A nanobody against a DinB family protein from Chloroflexota

The starting design was a 123-residue nanobody, modelled against a largely helical stretch of a DinB family protein from Chloroflexota. The effects on binding described here may be plausible, but they and the structures behind them were computed, never measured.

Target sequence: MNSIVQQQFGVLKQTMVLRDQLMDVLTAQDLAYKLPGNMTLGELCREMGEVEQSYIDSFKTFRQDWSYRYPEPGIASDLGKLKVWFQSLDAALLNVLEALSEDDIQHKTIDRGFQPSLTTQLHIYREGLLIFYGKASIYIKALEKPLPGDWPNWIA

Starting nanobody: QVQLVESGGGLAKPGGSLRLSCVATGTTLGLRVAGWYRQAPGKDRELVAEIYGLDVTYYADSVKGRFTISRDDAKNAVYLQMSDLKSEDTAVYYCNIYLYDLDKPFFAYDEYWGQGTRVTVSS

A model of the two together, with the target as the first chain:
Amino acid sequence: MNSIVQQQFGVLKQTMVLRDQLMDVLTAQDLAYKLPGNMTLGELCREMGEVEQSYIDSFKTFRQDWSYRYPEPGIASDLGKLKVWFQSLDAALLNVLEALSEDDIQHKTIDRGFQPSLTTQLHIYREGLLIFYGKASIYIKALEKPLPGDWPNWIA
Amino acid sequence: QVQLVESGGGLAKPGGSLRLSCVATGTTLGLRVAGWYRQAPGKDRELVAEIYGLDVTYYADSVKGRFTISRDDAKNAVYLQMSDLKSEDTAVYYCNIYLYDLDKPFFAYDEYWGQGTRVTVSS
């Protein structure tokens, strides 16, 4: 277990639990819900998965590439596939972080228009995840559903 | 203009302690991320410690348990408390900070570097 996983992944994992809680309360019909001028909730979830993949790749290439798109149609309307995909992404994220050497962690940066350290890159991903929860909370409230699990402690 | 004022370097004996300070002036914005890097002669600059937000910290394995990073938001300052100093800690130490910037897109950043403060640990 390298220094970034030992010291940094616990905070991120705590934040990632909120997504599991969201998946536990959504239905397939909820994924189709669309606020005027916005994407569906399912499309928002797909976008978050595509963002996570972009970060996973950045820890392998040391560049941020936003071009990845989920390759098969229909995931934005398929709750089961979204859940399985998020689990796969989370495992892949841990795997690429575990593959980093201490030399990489101390010397490498991510090329993304500026040059964050690998630890800062991970925190920027966490900020993106919190923004996703902020957006999703508006959909949940519009659907007249209670916020999931621990969300009121974070998003209120 | 934003400026970083670094202080606290100097000469120490093995097993000794020093406290580095880095104060951001010329801004009312708070620290987003702050860190300390070091560069020994003939070596690449390396990350030593980093603090994100209020209290999420990272330490390189070579300093973990000996160094402590902290911040004081009222002063826009970040500190590195160095204890149990070793000869391999001899380097120029640089403060690196990111500020919140209301005039830029959320994912853009303003990154600032200090000019460095020298730490020498001699046996």

Residues are numbered sequentially along each chain, with no antibody numbering scheme. The nanobody sat with its CDR2 against the target's helices. Its Glu50 hydrogen-bonded to target Ser117, Thr119 and Thr120, its Tyr52 lay against His123 and Glu127, and its Tyr58 nestled by the target's N-terminal helix. From CDR1, Arg32 formed a salt bridge with target Glu127, while CDR3 covered target Phe114 and Ile131. The framework contributed too, with Leu47 making a backbone hydrogen bond to target Gln106. Each design was compared with the baseline, meaning the best design up to that point.

1. The first design changed tyrosine 52 to arginine and tyrosine 58 to asparagine, both in CDR2, and predicted binding was greatly reduced. No reliable pose emerged. Tyr52 had hydrogen-bonded to target Glu127, and Tyr58 had bonded to Ser3 while resting on Gln7, Gln8, Ile105 and Thr119. Neither replacement offered a broad aromatic face, a plausible reason for the loss.

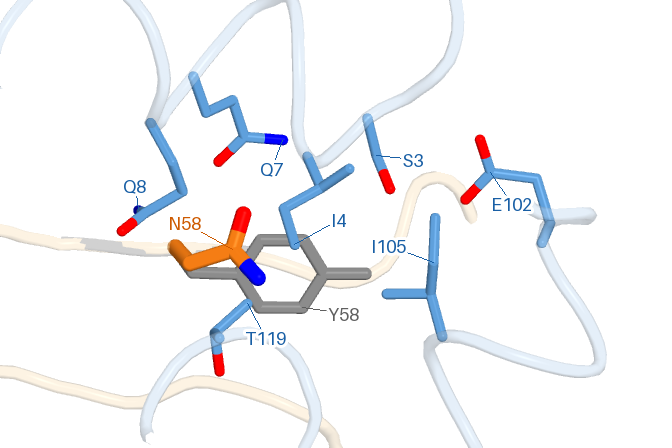
Tyrosine 58 to asparagine in an overlay near target Ser3, Gln7, Gln8 and Thr119, with the old side chain gray, the new one orange and target residues blue. The close-ups each come from a single predicted structure, whose polar contacts are dashed; the text follows the consensus of the predictions, so the two can differ.

2. Threonine 57 to asparagine and tyrosine 59 to phenylalanine, also in CDR2, were predicted to diminish binding sharply. The original residues had hydrogen-bonded through their backbones to target Gln8 and Gln7, respectively. Any of these side chains could allow such bonds, so the contacts did not explain why the complex could no longer be placed with confidence.

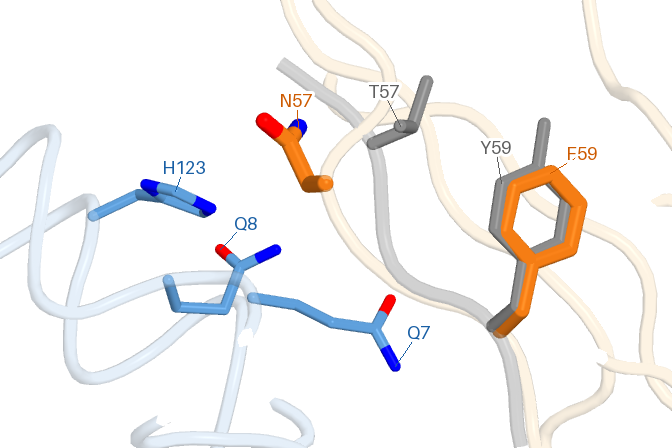
Threonine 57 to asparagine and tyrosine 59 to phenylalanine, overlaid beside target Gln7 and Gln8.

3. With glutamate 50 to glutamine in CDR2 and tyrosine 98 to threonine in CDR3, predicted binding was strongly reduced. The pose was again uncertain. Glutamine kept the length of Glu50 but lacked the charged carboxylate, an excellent acceptor for the hydroxyls of target Ser117, Thr119 and Thr120. Threonine removed a ring that had leaned on target Phe114. Either loss could have been responsible.

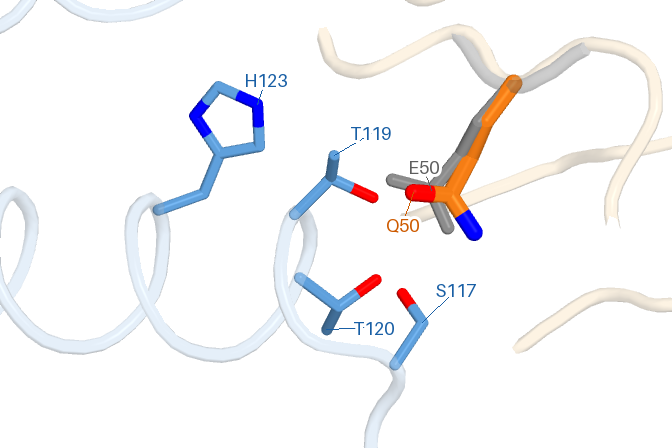
Glutamate 50 to glutamine, overlaid among target Ser117, Thr119 and Thr120.

4. Valine 33 to isoleucine in CDR1, together with phenylalanine 106 to arginine in CDR3, was predicted to boost binding. Val33 had only grazed target Thr120, whereas the longer isoleucine settled against Thr120 and His123. Phe106 had rested on target Glu127 and Ile131; the arginine instead lay against Trp66, and its backbone hydrogen-bonded to Arg112. The binder's Tyr52 also traded Glu127 for a hydrogen bond to Thr119 and contact with Thr120. Closer packing and an arginine against an aromatic ring may both have helped. This design became the baseline.

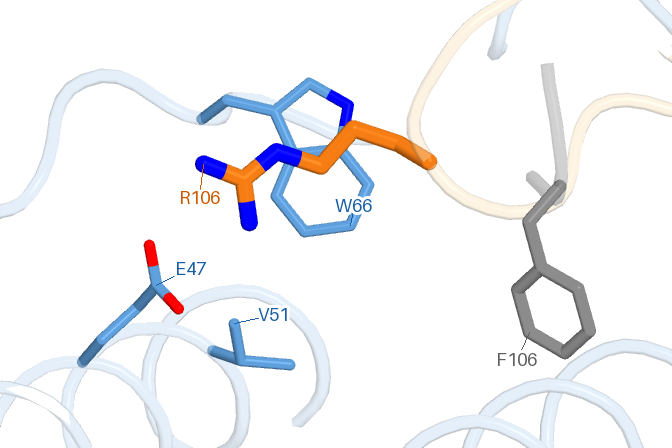
Phenylalanine 106 to arginine, overlaid near target Glu47, Val51 and Trp66.

5. Glutamate 50 to phenylalanine and valine 56 to phenylalanine, both in CDR2, left predicted binding much reduced. There was no dependable pose to inspect. Val56 had merely brushed target Gln8 and Val11, but Glu50 had engaged the serine and threonine hydroxyls. A bulky nonpolar ring could not replace those bonds, making position 50 the likelier culprit.

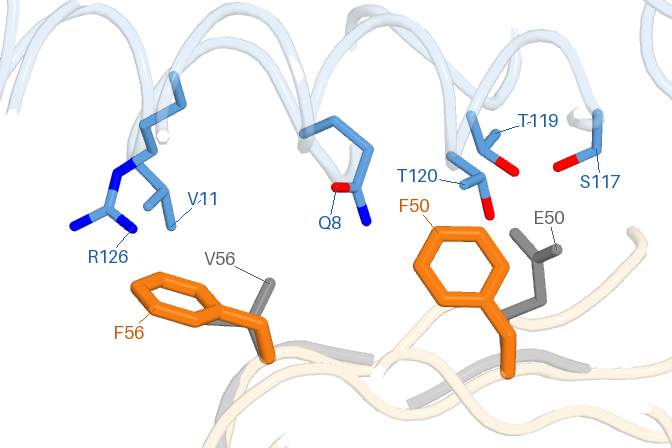
Glutamate 50 and valine 56, each to phenylalanine, overlaid near target Gln8, Val11, Ser117, Thr119 and Thr120.

6. Next came glutamate 50 to lysine and, in CDR3, tyrosine 100 to asparagine, a pair predicted to diminish binding severely. The nanobody found no convincing placement. Lysine put a positive hydrogen-bond donor where a negative acceptor had met the target's hydroxyls, and the short asparagine may have been unable to reach target Glu127, to which Tyr100 had bonded.

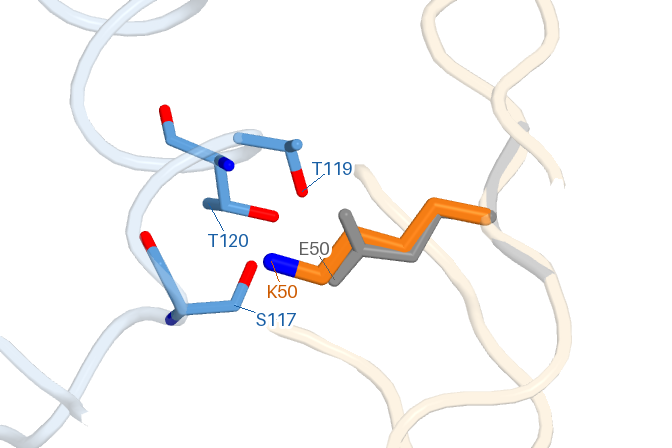
Glutamate 50 to lysine, overlaid beside target Ser117, Thr119 and Thr120.

7. When CDR2 received tyrosine 52 to asparagine and tyrosine 59 to tryptophan, predicted binding was greatly reduced. Asn52 touched and hydrogen-bonded to target His123 but gave up the tyrosine's hold on Thr119 and Thr120. Trp59 kept the backbone bond to target Gln7, although the binder's Lys64 slipped off that residue. The new bond to His123 apparently could not offset these losses.

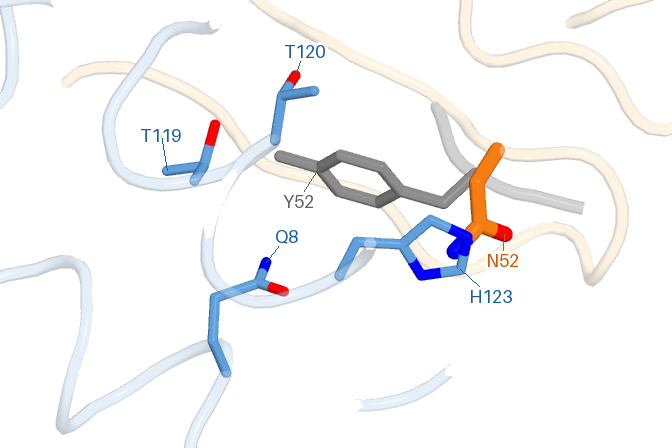
Tyrosine 52 to asparagine beside target Thr119, Thr120 and His123.

8. Phenylalanine 107 to leucine and glutamate 111 to glutamine, both in CDR3, improved predicted binding. Leucine kept the contacts with target Ile124 and Ile131 and exchanged Gly128 for Glu127. Gln111 preserved the hydrogen bond to the backbone of target Gln115 and added packing against Phe114 and Gln115. A branched side chain may have fitted the helix better, and a neutral amide may have been easier to place by an aromatic ring. Both substitutions joined the baseline.

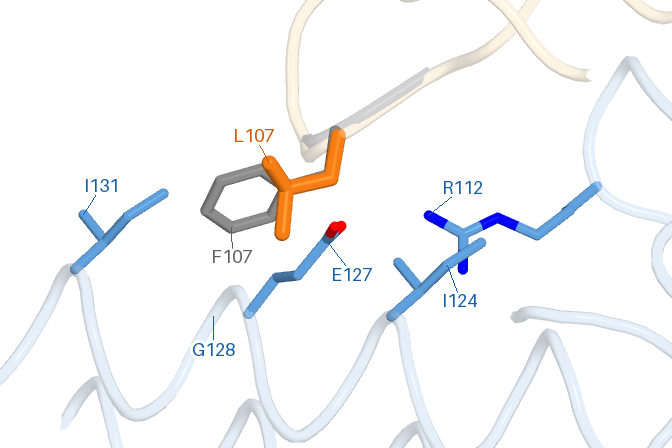
Phenylalanine 107 to leucine among target Ile124, Glu127, Gly128 and Ile131.

9. For leucine 29 to lysine in CDR1 with valine 56 to leucine in CDR2, predicted binding was improved. Neither residue at position 29 made lasting contact with the target, and Leu56 rested on target Val11 as the valine had. Elsewhere, the binder's Arg32 regained its salt bridge with Glu127, while its Thr57 lost the backbone bond to Gln8. The restored salt bridge may have helped, but the substituted residues' own contacts offered little explanation. Both substitutions were carried forward.

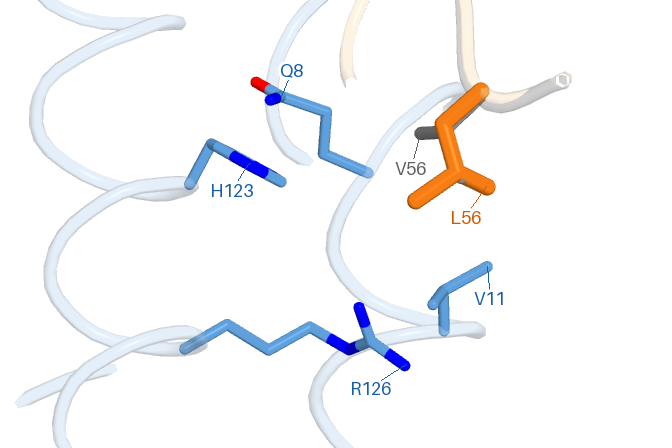
Valine 56 to leucine near target Gln8, Val11, His123 and Arg126.

10. Arginine 32 to histidine in CDR1 and glutamate 50 to tyrosine in CDR2 were predicted to diminish binding heavily. No trustworthy pose remained. Histidine, shorter and mostly neutral, was a poor candidate for the salt bridge with target Glu127. Tyrosine could hydrogen-bond, but its long, rigid side chain was unlikely to reproduce the carboxylate's fit among Ser117, Thr119 and Thr120.

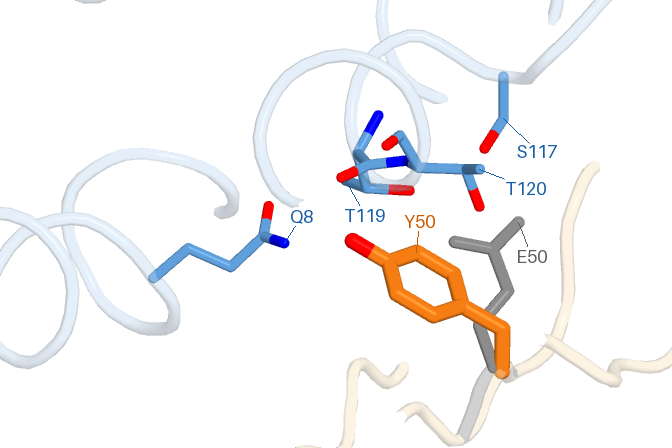
Glutamate 50 to tyrosine, overlaid near target Gln8, Ser117, Thr119 and Thr120.

11. Pairing tyrosine 52 to methionine in CDR2 with alanine 108 to leucine in CDR3 reduced predicted binding. Methionine retained target His123 but lost Thr120 and Thr119, including the hydrogen bond. Leu108 pressed against target Phe114, which alanine had scarcely reached, and the binder's Thr57 recovered its bond to Gln8. Those gains may have softened the loss of the tyrosine without making up for it.

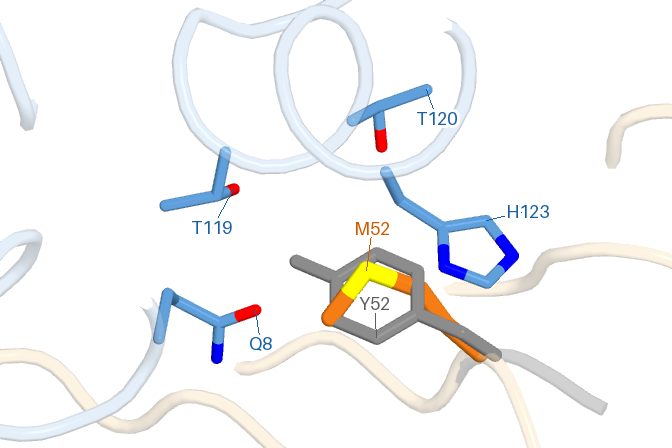
Tyrosine 52 to methionine beside target Thr119, Thr120 and His123.

12. Leucine 56 to phenylalanine in CDR2 and tyrosine 98 to aspartate in CDR3 brought a large reduction in predicted binding. Phe56 kept target Val11 and added His123. However, Tyr98 had spanned target Phe114, Pro116 and Thr120, and the small, charged aspartate held on to none of them. The binder's Ile33 also left His123, and its Tyr52 shifted from Thr119 to Glu127. Uncovering the largely nonpolar patch was probably costly.

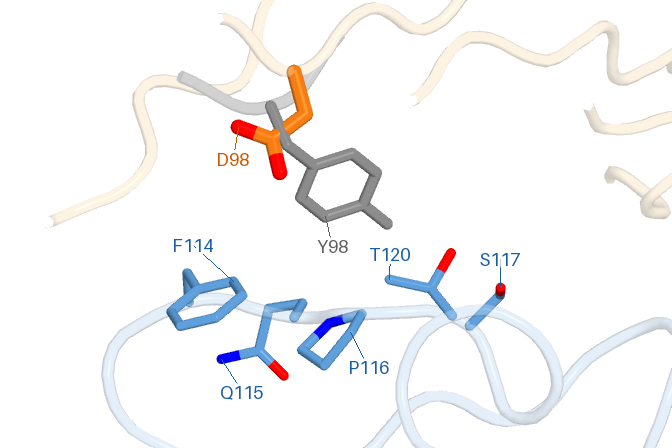
Tyrosine 98 to aspartate near target Phe114, Pro116 and Thr120.

13. At the same positions, leucine 56 to isoleucine and tyrosine 98 to asparagine were predicted to diminish binding greatly. Ile56 only skimmed target Gln8, Val11 and His123. Asn98 made no persistent contact, and the binder's Ile33 and Tyr52 changed partners as they had with aspartate. Since the neutral amide fared poorly too, the missing ring seemed a better explanation than charge, though position 56 changed each time.

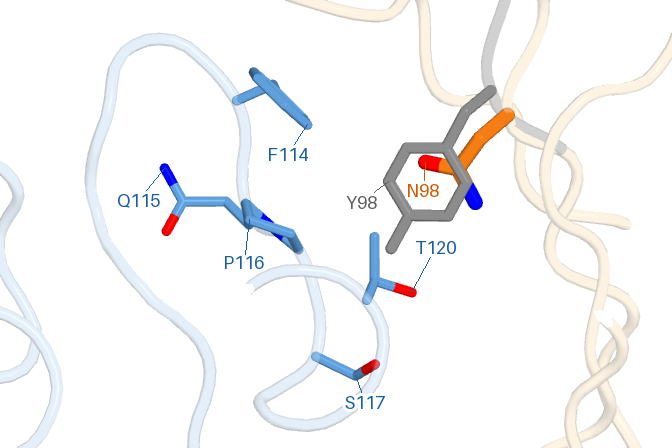
Tyrosine 98 to asparagine near target Phe114, Pro116 and Thr120.

14. With tyrosine 52 to leucine and tyrosine 58 to arginine in CDR2, predicted binding was steeply reduced. Leu52 kept target Thr120 and His123 but lost Thr119. Arg58 hydrogen-bonded to target Gln7, Gln8 and the backbone of Ser3, yet the binder's Tyr59 and Lys64 both let go of Gln7, and its Glu46 left His107. The arginine's new bonds may have come at its neighbours' expense.

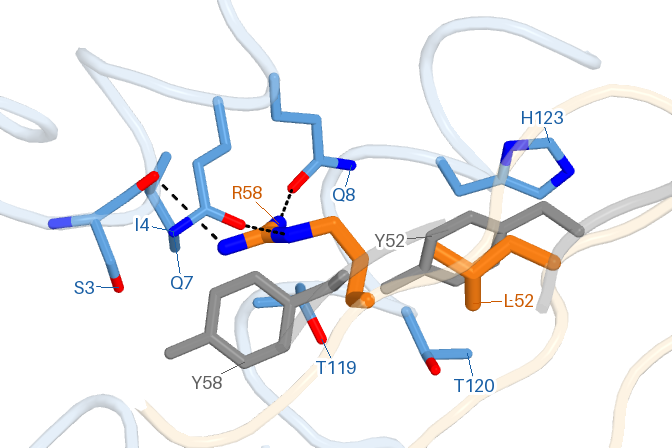
Tyrosine 58 to arginine and tyrosine 52 to leucine near target Ser3, Gln7, Gln8, Thr119, Thr120 and His123.

15. Tyrosine 52 to valine in CDR2 and tyrosine 109 to valine in CDR3 left predicted binding far below the baseline. Val52 reached only target His123. Val109 kept target Phe114 but lost Ile124 and the hydrogen bond to Glu127. The binder's Ile33 came away from Thr120 and His123, and its Tyr98 from Pro116, suggesting that the shorter side chains loosened the surrounding interface.

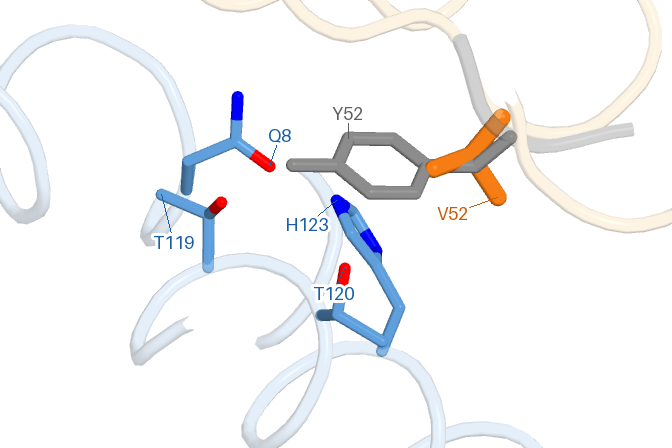
Tyrosine 52 to valine beside target Thr119, Thr120 and His123.

16. Glutamate 50 to glycine and tyrosine 58 to phenylalanine, both in CDR2, were predicted to diminish binding substantially. The pose could not be established with confidence. Glycine left no side chain for target Ser117, Thr119 and Thr120, while phenylalanine lacked the hydroxyl that had bonded to Ser3. Given the earlier results at position 50, this pair said little about that hydroxyl alone.

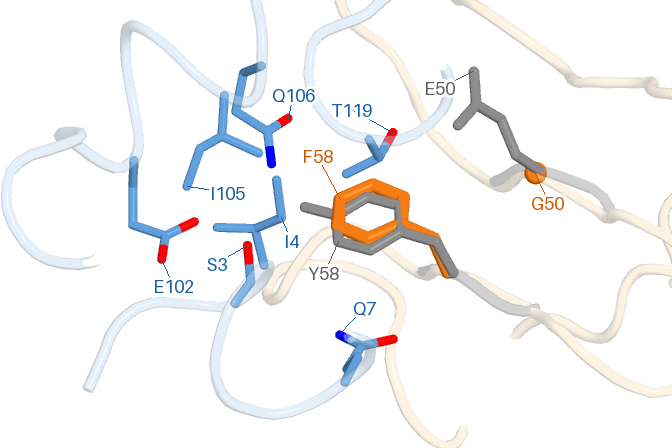
Tyrosine 58 to phenylalanine and glutamate 50 to glycine, overlaid near target Ser3, Gln7, Ile105 and Thr119.

The best design was the ninth, combining Lys29, Ile33, Leu56, Arg106, Leu107 and Gln111. Its predicted binding was greatly improved over the start, and its interface was modelled with confidence.

Final nanobody: QVQLVESGGGLAKPGGSLRLSCVATGTTKGLRIAGWYRQAPGKDRELVAEIYGLDLTYYADSVKGRFTISRDDAKNAVYLQMSDLKSEDTAVYYCNIYLYDLDKPRLAYDQYWGQGTRVTVSS

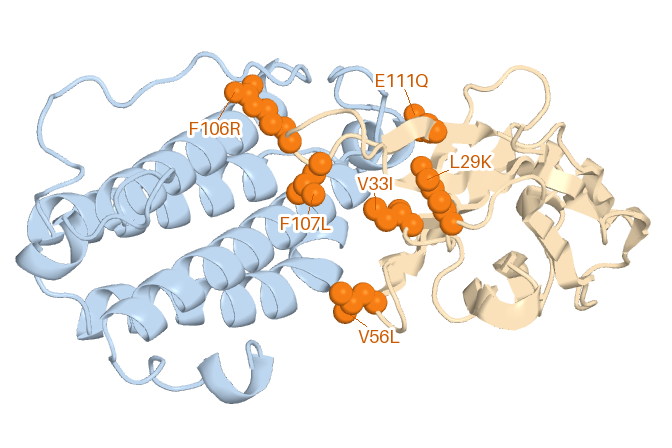
The whole final complex, with the target pale blue, the binder pale orange and the side chains that differ from the start as orange spheres.

Because substitutions always came in pairs, the lessons for individual positions remained inferences. The predictions favored a binder with glutamate at 50, facing target Ser117, Thr119 and Thr120, and tyrosines around it: at 52 against Thr119 and His123, at 58 against Ser3 and Gln7, at 98 over Phe114 and Pro116, and at 109 reaching Ile124 and Glu127. They also favored keeping Arg32 opposite target Glu127, along with the backbone bonds from Leu47 to Gln106 and from Tyr59 to Gln7.

Predicted gains came around that core, in designs with branched nonpolar side chains at 33, 56 and 107, arginine at 106 against target Trp66, and a neutral amide at 111 beside Gln115. Like charges remained close, binder Asp61 to target Glu102 and binder Arg106 to target Arg69, and their cost was not isolated. Above all, the predictions argued against replacing Glu50, or trading the tyrosines at 52, 58 and 98 for side chains without a ring, even when a new hydrogen bond came in return.